# Tuning a minibinder against a YgiT-type zinc finger protein

The starting design is a helical minibinder of 94 residues. It lays its first helix across the target, a YgiT-type zinc finger protein from Cupriavidus, with support from its second and fourth helices.

Target: MSIARIHEGDRSKAICPDCGKVVGTTFVRRDVSVGDSRKRVAENILVAVCDACGEVVAIPSESTAAICEANRDV

Starting design: SENLFKFFYKQIQTHVGLLMKENGALSIESLDEVFDLMEEMIKNESEEKLEKFLERKDDVEEEFEEKEDKMDEDEFFMFVMEVLKELLREIFLN

Structure prediction before any mutation:
Amino acid sequence: MSIARIHEGDRSKAICPDCGKVVGTTFVRRDVSVGDSRKRVAENILVAVCDACGEVVAIPSESTAAICEANRDV
Amino acid sequence: SENLFKFFYKQIQTHVGLLMKENGALSIESLDEVFDLMEEMIKNESEEKLEKFLERKDDVEEEFEEKEDKMDEDEFFMFVMEVLKELLREIFLN
């Protein structure tokens, strides 16, 4: 696998559970609630959203550090 | 936990989705990279969970090899993601 950096606006494919099929996706930056209670927020992280319904369907590994940091700060 | 399962599933879908976009199809060779990612993610969580993953890995790979020629590209993508989702459930939610 290439270790190419993902940018806002890049496009990919995913399975969207809400749409029940293979969909096109777009990488965007969003604030994402994390943790068991969802009280913590990972701010401005890169996620993939379904082009049809807007649901977050994929999260790239480069966003892992931000999510782990948000979970750790409680 | 449920949140770790959901997070890992979305990371795996990112990687597999990029392979689908770049290549138009998944191949057994490209899926080796997906298994390497899964191994690293699970290892960082628990040696016990890593052992469960490694016990199942070969059987899952054989299943992908058996089905790859029997499905079109989108069908195989959906099959692979469903199998990997269930594997993650076994590891993190049992």

On helix 1, binder F7 rests against target T64 and I67, while binder K10, Q13 and T14 hydrogen-bond to the target backbone at I15, V57 and I59. On helix 4, binder F77, M78 and M81 gather around target I15.

Every structure and binding outcome here is computed, and none is measured. Each variant is compared with the working design, the best so far, and every change is to the binder.

## L18M/E33D

Q: Does L18M/E33D reduce the binder's predicted hold on the target?

A: No, the hold is about the same. In helix 1, methionine keeps leucine's contact with target I6 and backbone bond to S12, but leaves F27. In helix 2, the shorter aspartate no longer reaches target M1. These lost contacts seem dispensable.

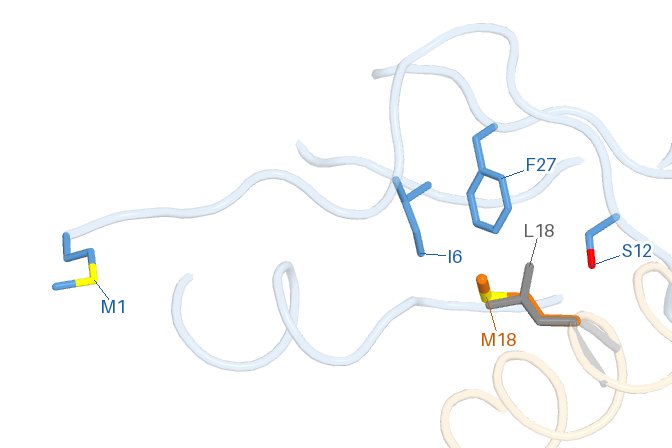
L18M near target M1, I6, S12 and F27, with the old side chain gray, the new one orange and the target blue. Here and below, any dashes link polar atoms that lie close in one sampled model; the discussion ignores those that don't recur across predictions.

## L19A

Q: Does L19A improve predicted binding?

A: No, binding declines. This helix 1 leucine only grazes target M1, and alanine makes no lasting contact. So small a loss hardly explains the result; leucine may help support the binder's own fold.

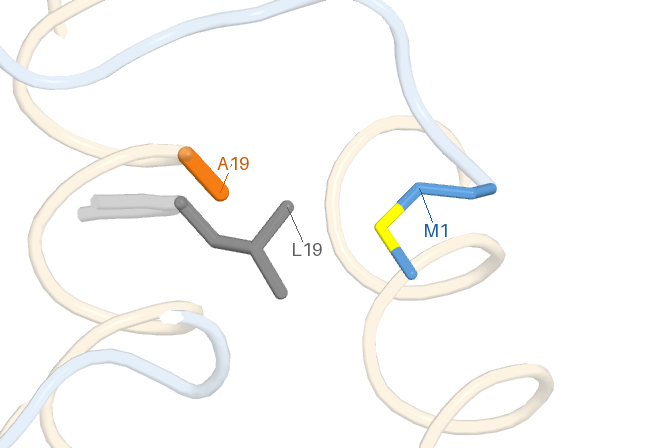
L19A near target M1.

## K10R/F77D

Q: Would K10R/F77D be expected to outcompete the working design?

A: No, it would plausibly lose by a wide margin. Binder K10 lies along target V57, A58 and I59, and binder F77 covers target K13, A14, I15 and V22. The variant cannot be placed reliably on the target. Putting a charge on that largely nonpolar patch is a likely cause, though neither change is tried alone.

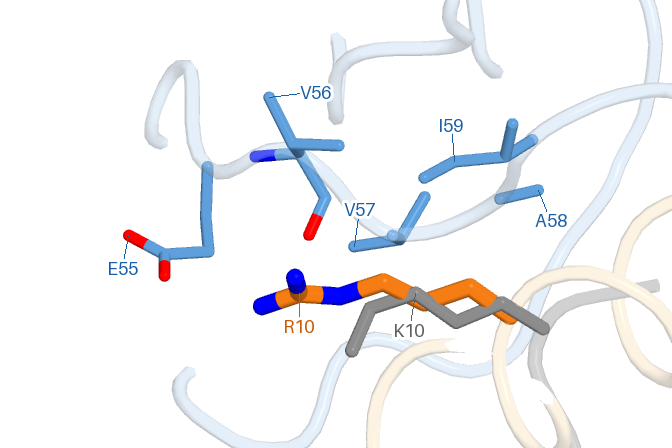
K10R beside target E55 through I59.

## K21R

Q: Does K21R loosen the modelled grip?

A: Yes, the grip weakens. In helix 1, lysine lies against target R11 and S12, whereas arginine makes a hydrogen bond to the R11 backbone instead. The bond apparently does not repay the lost packing.

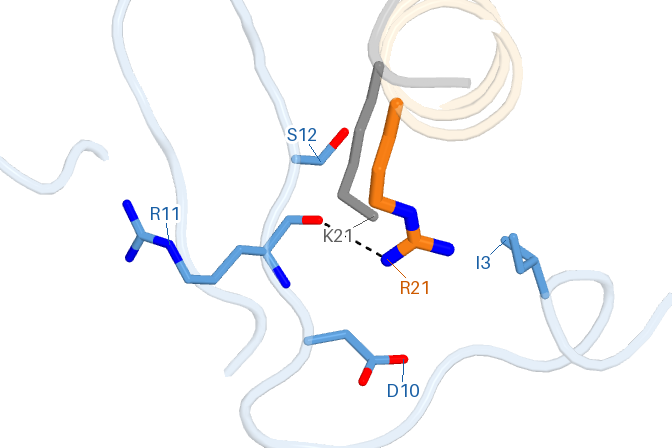
K21R near target D10, R11 and S12.

## F7Y/D74A

Q: Is computed binding better with F7Y/D74A?

A: No, it is on a par. Tyrosine keeps target I67 and trades T64 for I59, which binder T14 stops packing against. Alanine only brushes target V22, where aspartate sat. Contacts shift without evident gain.

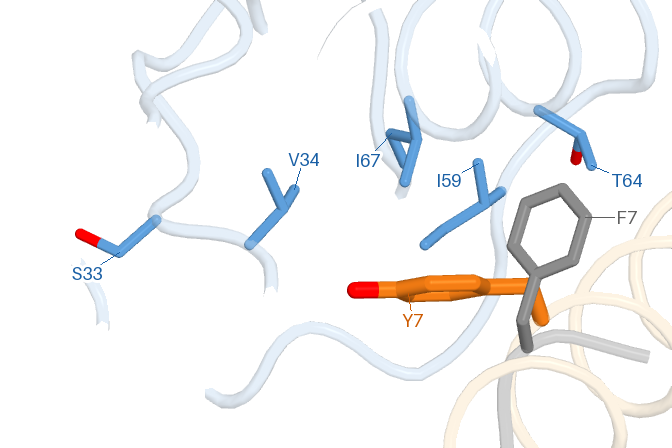
F7Y near target I59, T64 and I67.

## N3F

Q: Would N3F be predicted to beat the working design?

A: Yes, plausibly it would. Early in helix 1, asparagine hydrogen-bonds to target G35 and D36. Phenylalanine settles against target V34, G35 and I67, and bonds to D36 through its backbone. Covering nonpolar surface probably pays more than exposed hydrogen bonds, for which water competes. N3F is carried forward.

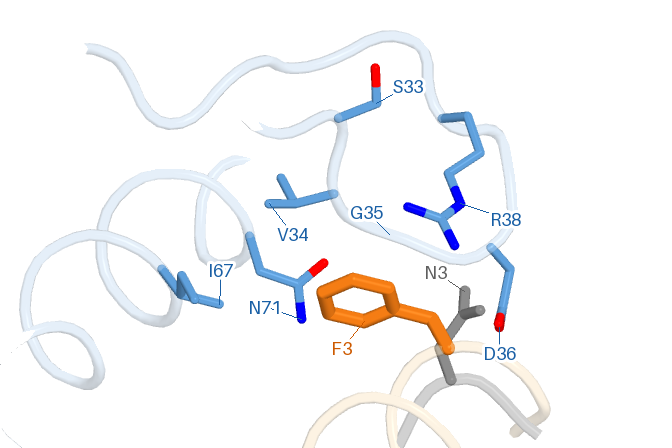
N3F near target V34, G35, D36 and I67.

## K43R

Q: Does K43R weaken the predicted hold?

A: No, the hold is essentially unaffected. Neither side chain at this helix 2 position makes lasting contact with the target, and the charge is preserved.

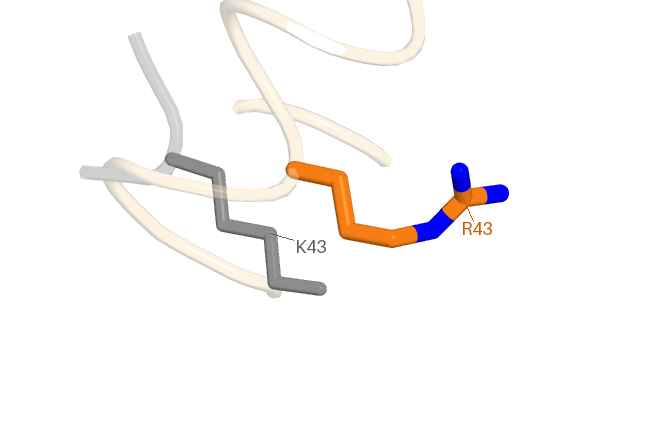
K43R, with no target residue near enough to draw.

## E2M/T14L

Q: Does E2M/T14L improve modelled binding?

A: No, binding falls sharply. Position 2 skims target D36 before and after. Leucine retains threonine's neighbors, target F27, I59 and P60, and adds A58, but loses the bond to the I59 backbone. Binder Q13 leaves target A58, and binder G17 and L18 lose their backbone bonds to target S12. Extra bulk may push the helix away, though E2M could contribute.

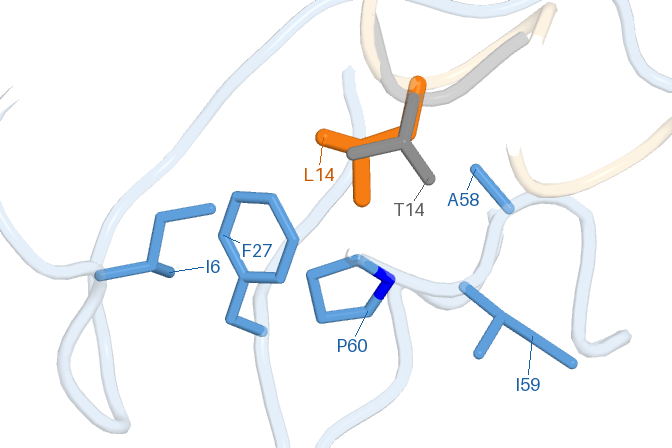
T14L among target F27, A58, I59 and P60.

## T14W

Q: Would T14W be expected to outcompete the working design?

A: No, it would plausibly lose. Tryptophan reaches further, to target I6 and S61, and binder D74 gains a salt bridge with target K13. Yet the bonds to target I59 and S12 and binder Q13's contact with target A58 vanish again. This single change suggests that bulk here unseats the helix.

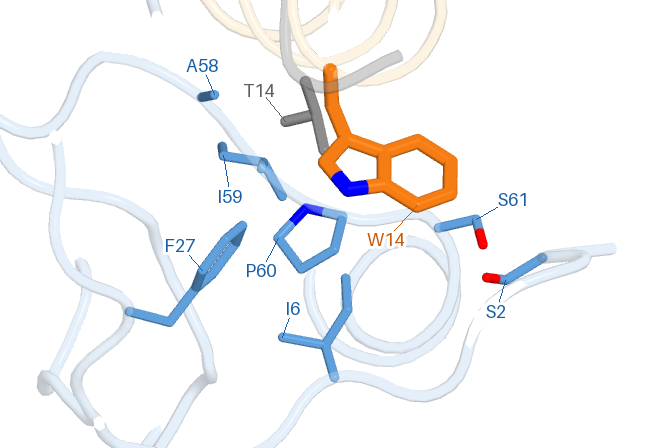
T14W among target I6, F27, I59, P60 and S61.

## F7H/F77R

Q: Does F7H/F77R reduce the computed hold?

A: Yes, it is reduced. Histidine keeps target I59, T64 and I67 and adds a hydrogen bond to T64. Arginine touches target K13 and bonds to its backbone, but abandons A14, I15 and V22. Helix 1 also loses its bonds to target S12, and binder T14 leaves target F27. Losing the ring at 77 is the likelier cause, but it is not isolated.

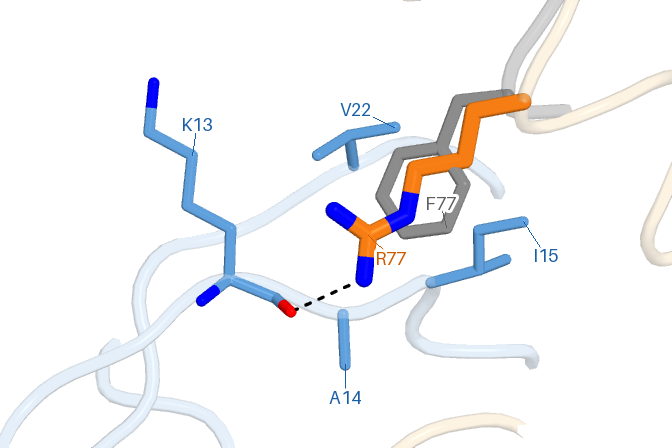
F77R beside target K13, A14, I15 and V22.

## L18N

Q: Is predicted binding improved by L18N?

A: No, it is comparable. Asparagine gives up leucine's contact, here with target I3, keeps the backbone bond to target S12 and adds a side-chain bond to it. The position seems to accept polar and nonpolar residues alike.

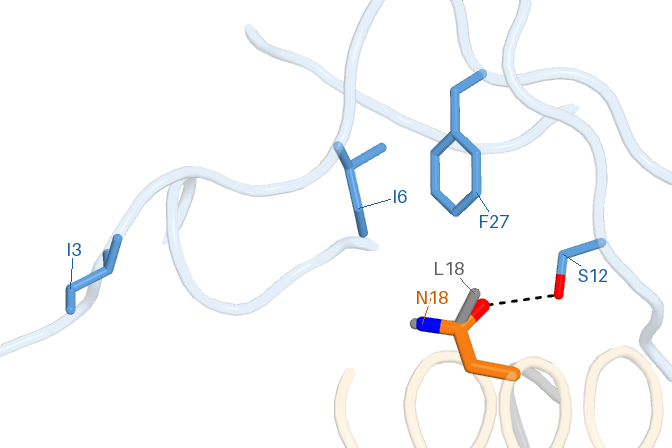
L18N near target I3, I6, S12 and F27.

## Q13N/T14A

Q: Would Q13N/T14A be predicted to win against the working design?

A: Yes, plausibly. Asparagine packs less against target I15 but keeps glutamine's bonds to the I15 and V57 backbones. Alanine gives up target F27, P60 and the bond to I59, resting against A58 and I59, while binder Q11 gains packing with target T64. Smaller side chains may let the helix sit closer, although the credit cannot be divided. Both changes are carried forward.

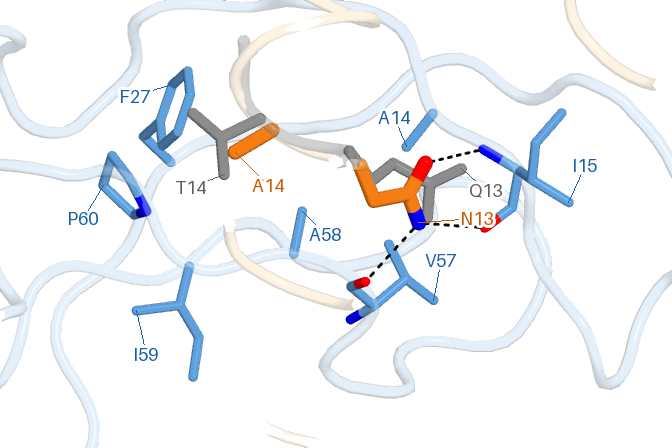
Q13N/T14A near target A14, I15, V57, A58 and I59.

## K10W/L19M

Q: Does K10W/L19M loosen the modelled hold?

A: No, it barely differs. Tryptophan keeps lysine's contacts with target V56 through I59, including the backbone bond, and adds V32. Position 19 stays off the target. Elsewhere, gains such as binder F7 reaching target C68 may be offset by losses such as binder Q11's bond to target T64.

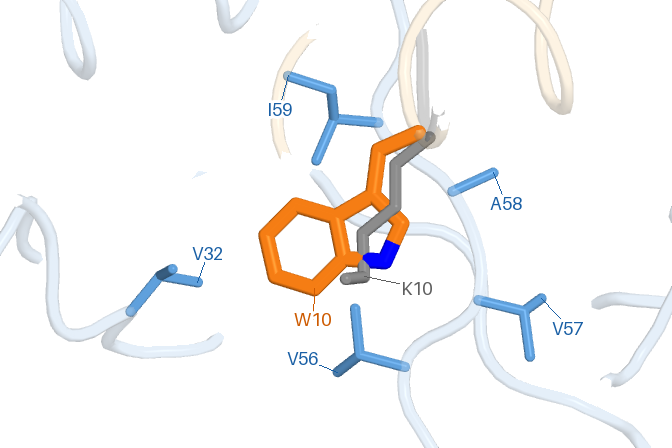
K10W beside target V32 and V56 through I59.

## F3E

Q: Does F3E improve computed binding?

A: No, binding declines. Glutamate forms a salt bridge with target R38 but surrenders the ring's contacts with V34, G35, D36, I67 and N71. Binder S1 and Q11 also lose their bonds to target D36 and T64, respectively. Nonpolar coverage again appears more valuable than a polar link.

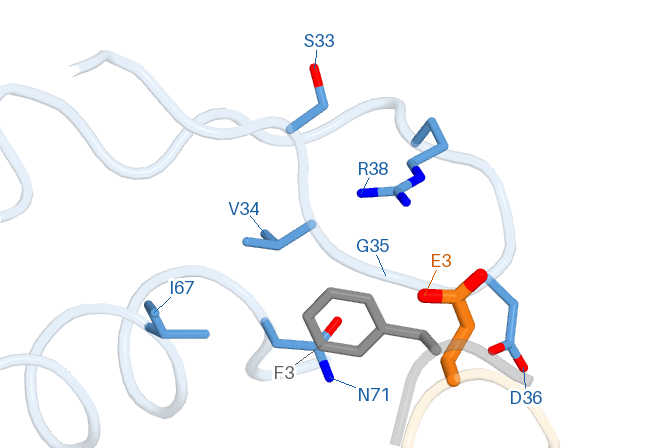
F3E near target V34, D36, R38, I67 and N71.

## Q11E/E33K

Q: Would Q11E/E33K be expected to outcompete the working design?

A: Plausibly not; they look evenly matched. Glutamate accepts hydrogen bonds as glutamine does, keeping the one to target T64, and also touches S61. Position 33 has no lasting target contact with either charge.

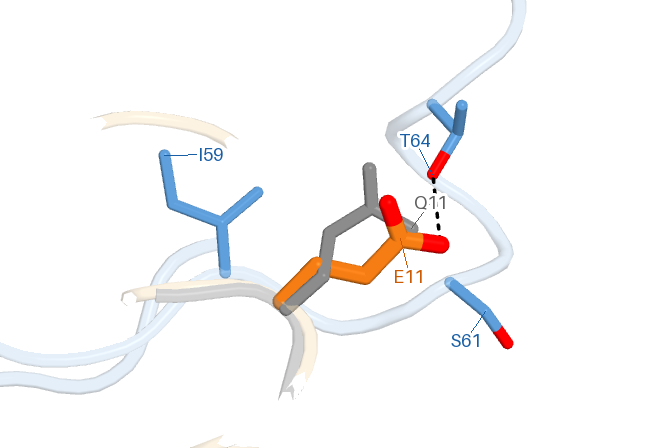
Q11E near target I59, S61 and T64.

## F7L

Q: Does F7L reduce the predicted hold?

A: No, the hold becomes firmer. Leucine leaves target I59 but stays against T64 and I67, and binder Q11 gains a hydrogen bond to target S61. The smaller nonpolar side chain may fit the target's helix more comfortably. F7L is carried forward.

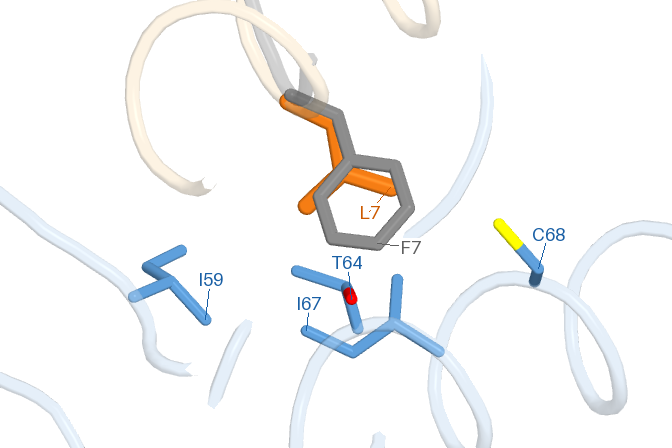
F7L near target I59, T64, I67 and C68.

## What this target wants

The best design carries N3F/F7L/Q13N/T14A. Its interface is modelled with confidence, and it is predicted to bind far better than the starting design.

Final design: SEFLFKLFYKQINAHVGLLMKENGALSIESLDEVFDLMEEMIKNESEEKLEKFLERKDDVEEEFEEKEDKMDEDEFFMFVMEVLKELLREIFLN

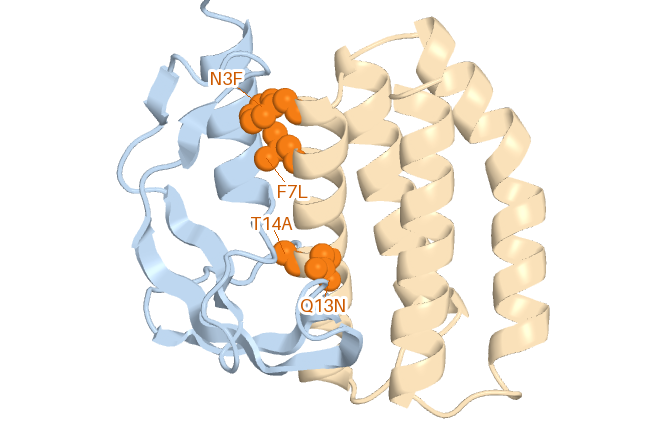
The final complex, with the target pale blue, the binder pale orange and the changed side chains as orange spheres.

The predictions favor nonpolar residues early in helix 1: phenylalanine at binder position 3, against target V34 and I67, and leucine at 7, against target T64 and I67. Further along they favor a compact pair, asparagine at 13 bonding to the target backbone and alanine at 14. Binder position 10 anchors the helix to target I59 with lysine or tryptophan, and 11 bonds to target T64 with glutamine or glutamate.

They also favor keeping binder K21, a sizeable nonpolar residue at 19, and the F77, M78 and M81 cluster over target I15. Binder positions 18, 33 and 43 look tolerant.

Avoid bulk at 14, glutamate at 3 and probably any charge at 77, which is tried only alongside other changes. In these models, a new hydrogen bond or salt bridge seldom makes up for lost packing at the heart of the interface.